# Tuning a minibinder against a head decoration protein

The target is a head decoration protein from Actinomycetes, or possibly one domain of it. The binding site centers on a helix near its N-terminus, along with neighboring loops and the C-terminal tail.

Target sequence: MSPIADNLSNTAENRALDWLMGNATTAPTTPLKVALVTANGSDTTAGTEVTGGSYARKNMTVAAATNGATSNSADLSWTGMPAATVVGVEVWDNAGTPVRLWYGALTTPRTVAAGDELKIVAGSLSFSLA

Starting minibinder, 80 residues: SSSRRYSFSMELRVRPGASPEAAAAFRRRAERGAKLLRKLLRRQKSEARARELVEYFRELMERRAREGKIPPFDLHLKLS

Computed backbone of the complex, before any changes:
């Protein structure tokens, strides 16, 4: 499983342009969190997030970017999952009203039973502007 | 993702009167912004959003000029 959260939300695109062009911008509030979805969203609309069990968004750390790309630098593990078929991931910031920044489909959906663990190993969740 | 890849062309002229340092700094920032915009355009799924991004970039530059943060300029952007 090599998920690629390679799509930026429209908000993230505008903020990236603001930052690089020297406008006032809102930095993502850290830590960034990874959400799991059972239906993928779009550039404007979030997907349908997993609910139930012990599921909660997980804090993510990323490697320093190289050649316009980076990845999660530590494992992401959800234990006590509800029964679900996970089709994608999203990256949200940690603001009081969280902002979705990235999203992407899993290459292969993952079906888990209640109580299962879903794990994304370090380096396997990729982000790229190439 | 879209089967069509979007790009754009930019013609930028800094009007006379700016110091050489201010004109150079503005051109460098505009070129960095244009590089990011090209990367974002290649990823767009619709022409409408691609046009929105190009227009957003133009408005960013025009606003900064109105605020006195960059020198006056002429700019032509064309989505392709």
């Amino acid at each position: 499983m090599s998920p690629i959260a390679d799509n930026l939300s429209n908000t993230a695109e505008n903020r990236a342009l603001d930052w690089l062009m020297g406008n006032a911008t809102t930095a993502p509030t850290t830590p960034l969190k990874v959400a799991l979805v059972t239906a993928n969203g779009s550039d404007t609309t979030a997907g349908t997030e997993v609910t139930g069990g012990s599921y909660a968004r997980k804090n993510m750390t990323v490697a320093a970017a190289t050649n316009g790309a980076t990845s999660n630098s530590a494992d992401l593990s959800w234990t006590g999952m509800p029964a679900a078929t996970v089709v994608g991931v999203e990256v949200w910031d940690n603001a009081g009203t969280p902002v979705r920044l990235w999203y992407g489909a899993l290459t292969t959906p993952r079906t888990v039973a209640a109580g299962d663990e879903l794990k994304i190993v370090a380096g396997s969740l990729s982000f790229s502007l190439a | 993702s879209s089967s069509r890849r979007y790009s754009f062309s930019m013609e930028l002229r800094v009007r006379p009167g700016a110091s050489p340092e201010a004109a150079a700094a503005f051109r460098r920032r505009a070129e960095r912004g244009a590089k990011l915009l090209r990367k974002l355009l290649r990823r767009q799924k619709s022409e409408a959003r691609a046009r929105e991004l190009v227009e957003y970039f133009r408005e960013l530059m025009e606003r900064r000029a109105r605020e006195g943060k960059i020198p006056p300029f002429d700019l032509h952007l064309k989505l392709s």

The binder presents two helices and their connecting loop. On the target helix, these meet the nonpolar A16, L17, L20 and M21 and the polar N10, E13, N14 and D18.

All structures and outcomes here come from computational prediction, not measurement. Each trial modifies the best design so far, called the parent, and replacements always refer to the binder.

## Trial 1: Position 36

Changing L to F at position 36, in the first helix, is expected to reduce affinity. The leucine rests against target A16, L17 and L20. The variant cannot be placed reliably, so the ring's contacts are unknown, though its bulk may be awkward in this background. The parent stays.

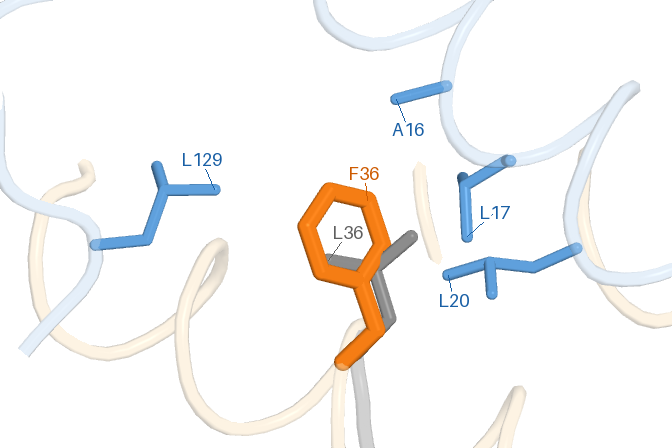
L to F at position 36 near target A16, L17, L20 and L129, with the old side chain gray, the new one orange and target residues blue. Here and below, any dashes link polar atoms that lie close in one sampled model; the text follows the consensus of the predictions, so the two can differ.

## Trial 2: Position 60

With L to I at position 60, in the second helix, computed binding goes up sharply. Both residues contact target L17, D18, M21 and N23. Isoleucine branches closer to the backbone and may fit this surface better, but the contacts alone don't explain the gain. This becomes the parent.

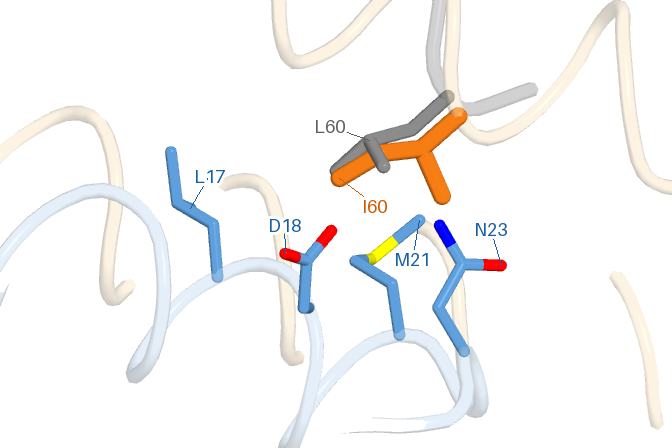
L to I at position 60, with target L17, D18, M21 and N23.

## Trial 3: Positions 33, 49 and 56

Combining G to F at position 33, R to H at position 49 and Y to N at position 56 is expected to reduce affinity greatly. In the parent, G33 grazes target L17, L20 and M21. Binder R49 hydrogen-bonds to target N10 and N14 and pairs with E13, while binder Y56 hydrogen-bonds to target D18.

No dependable complex emerges. Crowding in the first helix and shorter reach in the second are both plausible causes. The set is dropped.

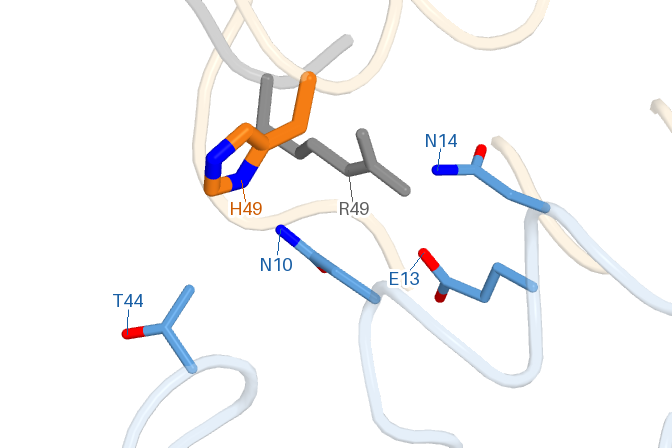
R to H at position 49, with target N10, E13, N14 and T44.

## Trial 4: Position 29

Computed binding goes up with R to M at position 29, in the first helix. The arginine hydrogen-bonds to the backbone of target L20 and touches M21 and G22. Methionine keeps just the M21 contact, while binder R43 picks up target L129. A flexible, nonpolar side chain seems to suit the target's methionine well enough to outweigh the lost bond. It is carried forward.

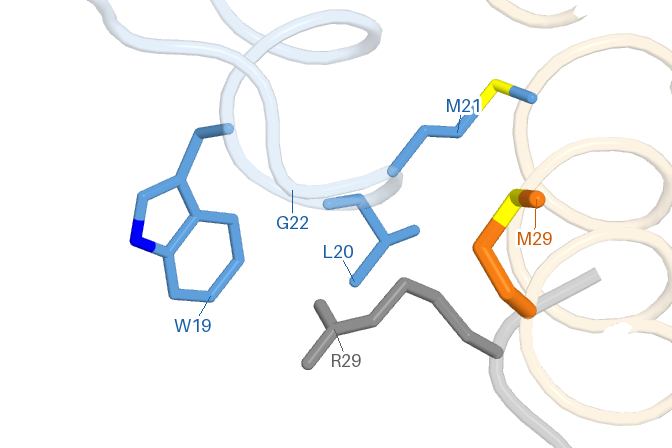
R to M at position 29, with target W19, L20, M21 and G22.

## Trial 5: Positions 40, 43 and 61

L to R at position 40, R to N at position 43 and M to I at position 61 together send computed binding far down. In the parent, L40 in the first helix covers target E13 and L17, loop residue R43 bonds to the backbone of target D6 and S128, and M61 in the second helix touches target M21. The variant's placement is too uncertain to show which disruption matters. None is kept.

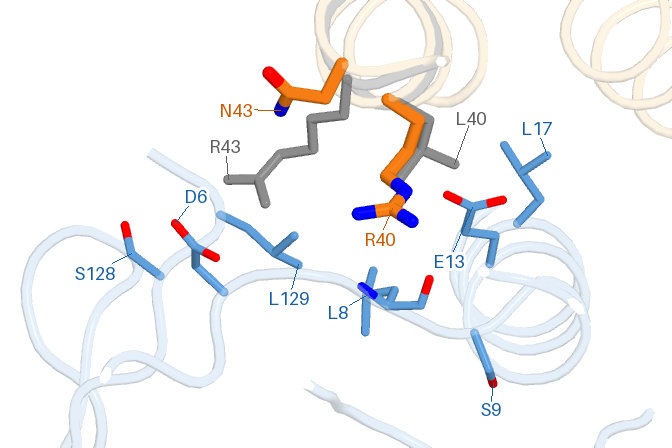
L to R at position 40 and R to N at position 43, laid onto the parent's pose, with target D6, E13, L17, S128 and L129.

## Trial 6: Position 33

G to A at position 33 is expected to reduce affinity substantially. Glycine only skims target L17 and M21, whereas alanine presses against M21. The first helix probably lies so close here that even a methyl group crowds it, which also fits the phenylalanine in trial 3. Glycine stays.

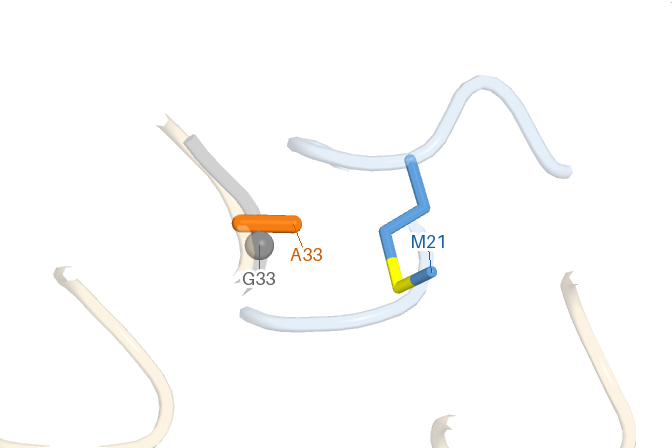
G to A at position 33, with target M21.

## Trial 7: Positions 39, 43 and 57

For K to E at position 39, R to T at position 43 and F to L at position 57, computed binding goes down steeply. Glutamate touches target L129 but lacks the lysine's hydrogen bond to its backbone. Threonine, likely too short, loses the arginine's bonds to target D6 and S128. Leucine keeps the phenylalanine's contact with target M21. The lost bonds are reasonable suspects, though no replacement is isolated. The parent is unchanged.

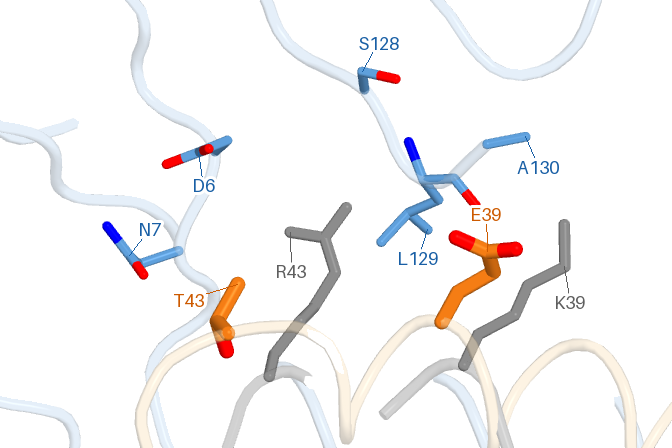
R to T at position 43 and K to E at position 39, with target D6, N7, S128, L129 and A130.

## Trial 8: Position 40

Replacing L with N at position 40 is expected to reduce affinity by a wide margin. Leucine lies against target E13 and L17, and with asparagine the binder has no trustworthy placement. A polar group probably covers L17 poorly, as may also apply to the arginine in trial 5. Leucine is retained.

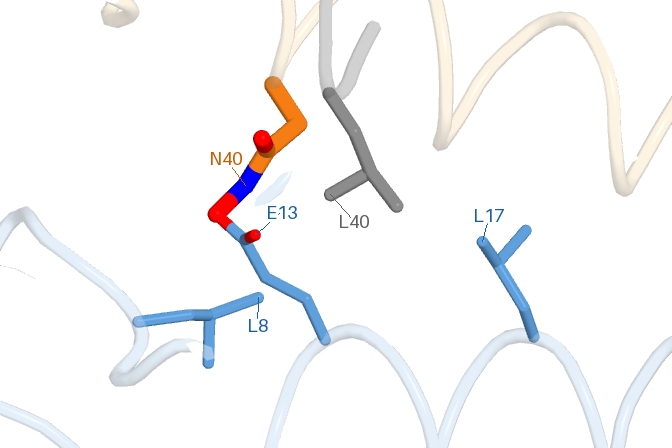
L to N at position 40, with target L8, E13 and L17.

## Trial 9: Position 63

R to S at position 63, in the second helix, leaves computed binding about level. The arginine only brushes target D18 and N23, and serine makes no lasting contact, so there seems little to lose in this background. The parent stays.

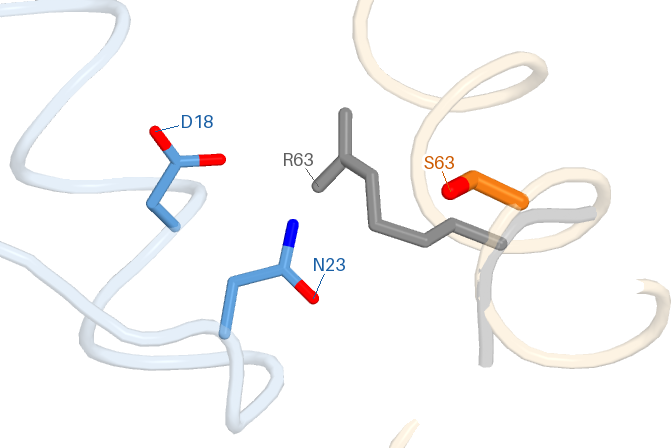
R to S at position 63, with target D18 and N23.

## Trial 10: Positions 36, 53 and 70

Together, L to F at position 36, L to K at position 53 and I to V at position 70 are expected to enhance affinity. Phenylalanine keeps the contacts with target A16, L17 and L20 and adds L129. In the second helix, the leucine merely touches target E13, but lysine forms a salt bridge with it, hydrogen-bonds to N10 and N14, and lies along L17. Loop position 70 makes no steady contact either way.

Elsewhere, binder R32 gains a bond to the target L20 backbone, and binder K45 pairs with target E13 and D43. Binder Q44 and R49 give up bonds to target E13 and the N10 backbone, respectively.

Lysine's charged tip and nonpolar stem look well matched to this patch, but credit belongs to the set. Phenylalanine alone fared worse in trial 1, so its effect apparently depends on context. All three are carried forward.

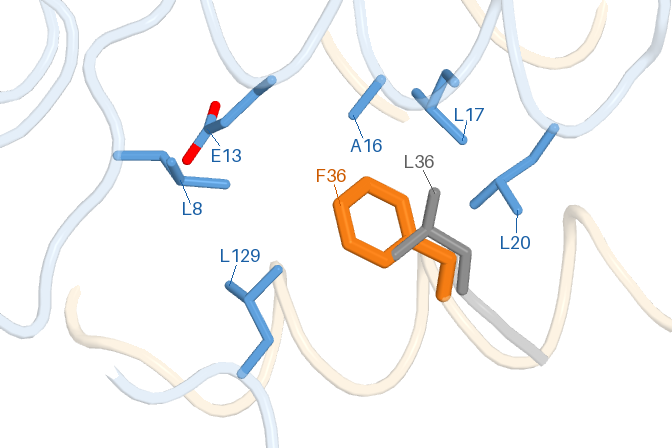
L to F at position 36, with target A16, L17, L20 and L129.

## Trial 11: Position 56

Computed binding goes down heavily with Y to R at position 56. Tyrosine lies against target N14 and D18 and hydrogen-bonds to D18. Arginine makes a salt bridge with D18, but binder K45 loses its own to target E13 and D43. Charge pairing seems a poor substitute for a rigid ring with a hydroxyl, which the asparagine in trial 3 also lacks. Tyrosine stays.

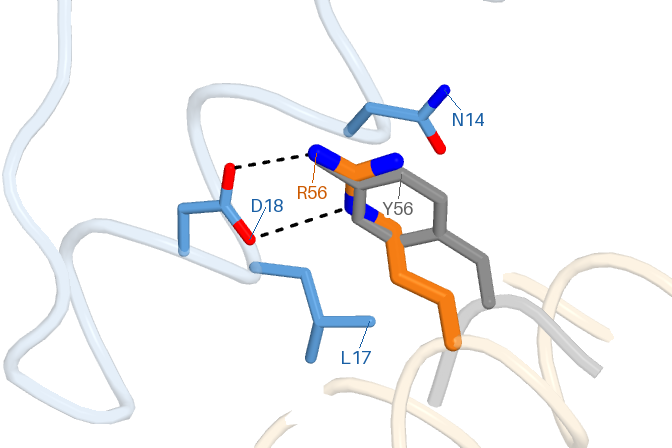
Y to R at position 56, with target N14, L17 and D18.

## Trial 12: Position 40

L to F at position 40 is expected to reduce affinity markedly. The ring keeps target E13 and L17 and reaches L8, but binder F36, one turn away, loses target A16 and L17. The two rings may compete for room. With the earlier polar replacements, this suggests that both size and nonpolar character matter here. The parent stands.

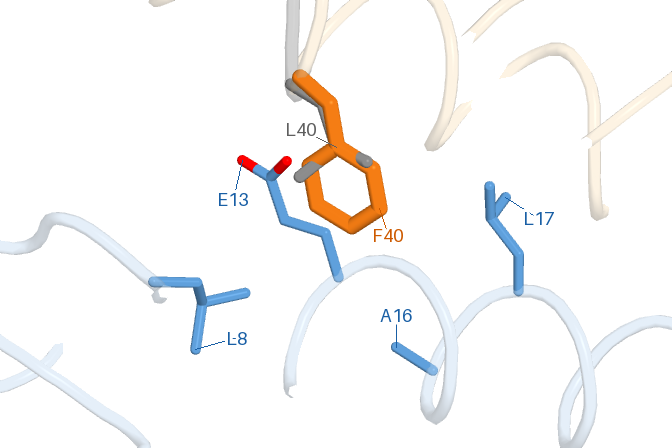
L to F at position 40, with target L8, E13, A16 and L17.

## Trial 13: Positions 32, 60 and 63

With R to K at position 32, I to G at position 60 and R to Q at position 63, computed binding goes far down. Lysine loses the arginine's hold on target L20, and glycine abandons L17, D18 and M21. Glutamine drops the salt bridge to target D18 that binder R63 makes in this parent. Emptying position 60 looks costly given trial 2, but the effects can't be separated. The set is discarded.

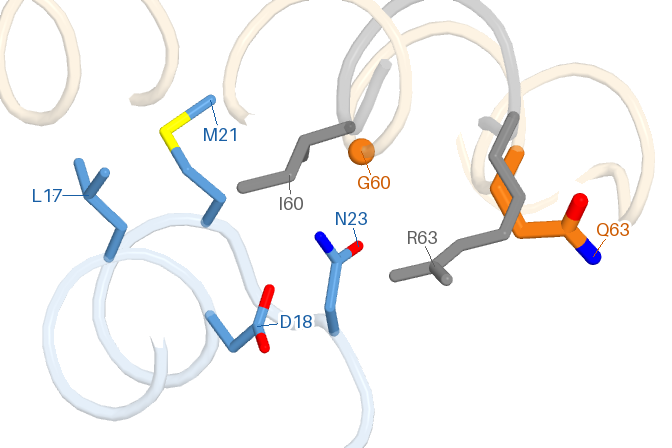
I to G at position 60 and R to Q at position 63, with target L17, D18, M21 and N23.

## Trial 14: Position 49

R to A at position 49 is expected to reduce affinity. In this parent the arginine rests on target T44, which alanine doesn't reach, and the salt bridges of binder K45 also disappear. The long side chain may help steady this edge of the interface, so it remains.

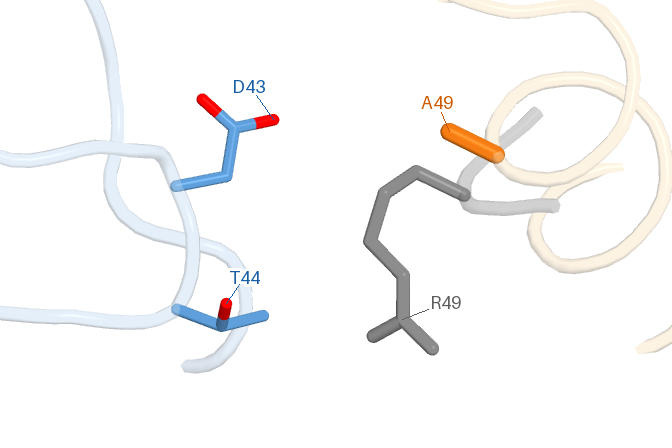
R to A at position 49, with target D43 and T44.

## Trial 15: Position 26

Computed binding hardly moves with F to L at position 26, in the first helix. Neither residue has a lasting target contact. Binder K45 loses its salt bridges here too, while binder R43 gains one with target D6, so the K45 pairings alone are a weak explanation for other losses. The parent stays.

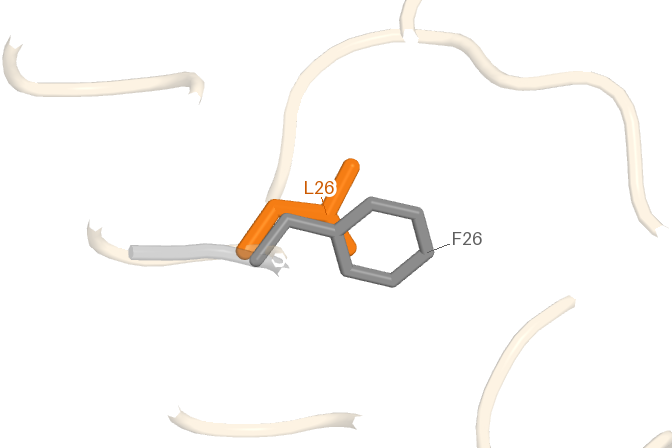
F to L at position 26, with no target residue close enough to draw.

## Trial 16: Position 29

M to Q at position 29 is expected to reduce affinity considerably. Glutamine still touches target M21 and adds a hydrogen bond to its backbone, while binder R32 loses its bond to target L20. As in trial 4, nonpolar contact appears more valuable here than a hydrogen bond. Methionine is kept.

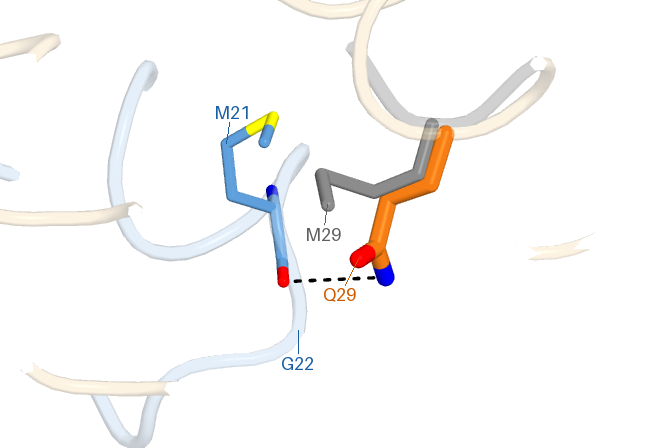
M to Q at position 29, with target M21 and G22.

## Trial 17: Positions 25, 44 and 76

A to E at position 25, Q to H at position 44 and H to D at position 76 leave computed binding essentially unchanged. They sit in the first helix, the connecting loop and a strand, respectively. None steadily contacts the target before or after, which probably explains the tolerance. They are not adopted.

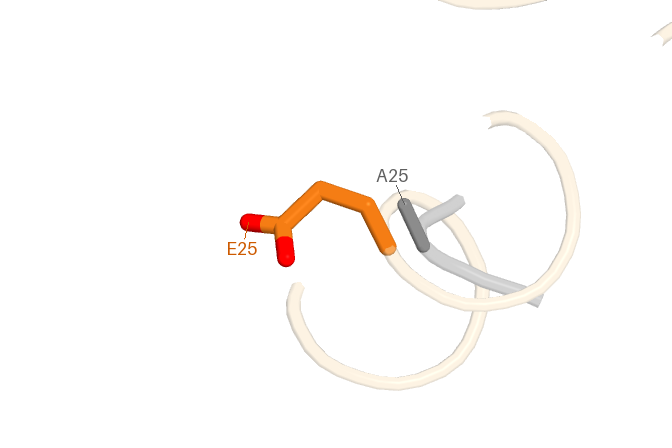
A to E at position 25, with no target residue close enough to draw.

## Trial 18: Positions 29, 36 and 60

Computed binding goes down with M to E at position 29, F to L at position 36 and I to L at position 60. Glutamate still meets target M21, but puts a charge against a nonpolar side chain. Leucine at position 36 loses target L129, while leucine at position 60 keeps L17, D18 and M21. The decline fits the earlier preferences at positions 29 and 60, without singling out a cause. The parent is retained.

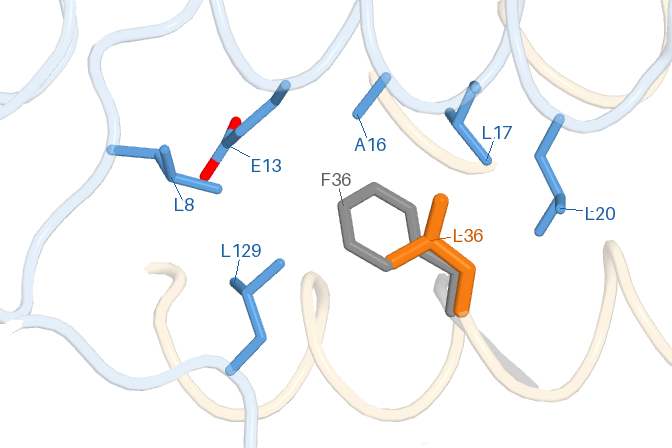
F to L at position 36, with target A16, L17, L20 and L129.

## The best design and what the target wants

The best design comes from trial 10 and is predicted to bind far better than the start, with a confidently modelled interface. It carries R to M at position 29, L to F at position 36, L to K at position 53, L to I at position 60 and I to V at position 70.

Final sequence: SSSRRYSFSMELRVRPGASPEAAAAFRRMAERGAKFLRKLLRRQKSEARAREKVEYFREIMERRAREGKVPPFDLHLKLS

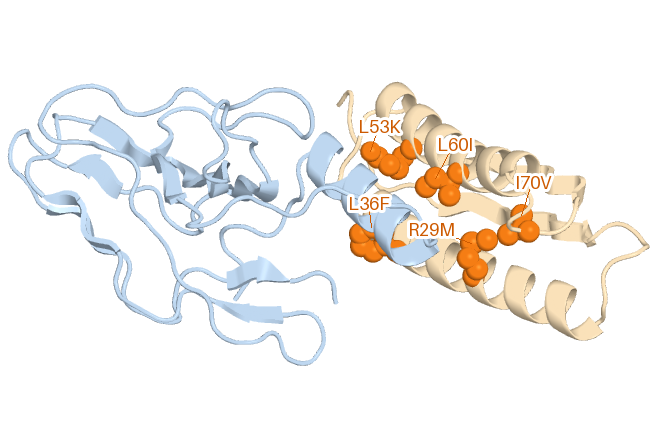
The final complex, with the target pale blue, the binder pale orange and side chains that differ from the start as orange spheres.

The predictions favor closely fitted nonpolar cover over target L17, L20 and M21. Single replacements support binder M29, L40 and I60, with G33 leaving room for close approach. Binder F57 and M61 also cover target M21, though neither is tested alone. Binder F36 is favored only in the company of other changes.

Around that core, the models favor binder Y56 against target N14 and D18, and the long R49 beside target T44. Binder K53 at target N10, E13 and N14, and binder R32 and R43 bonding to the target backbone, look useful on less direct evidence.

The predictions argue against side chains at position 33, polar residues at positions 29 and 40, an aromatic ring at position 40, and trading the tyrosine at position 56 for a charge. An added hydrogen bond or salt bridge is not expected to help if it comes at the cost of a good fit.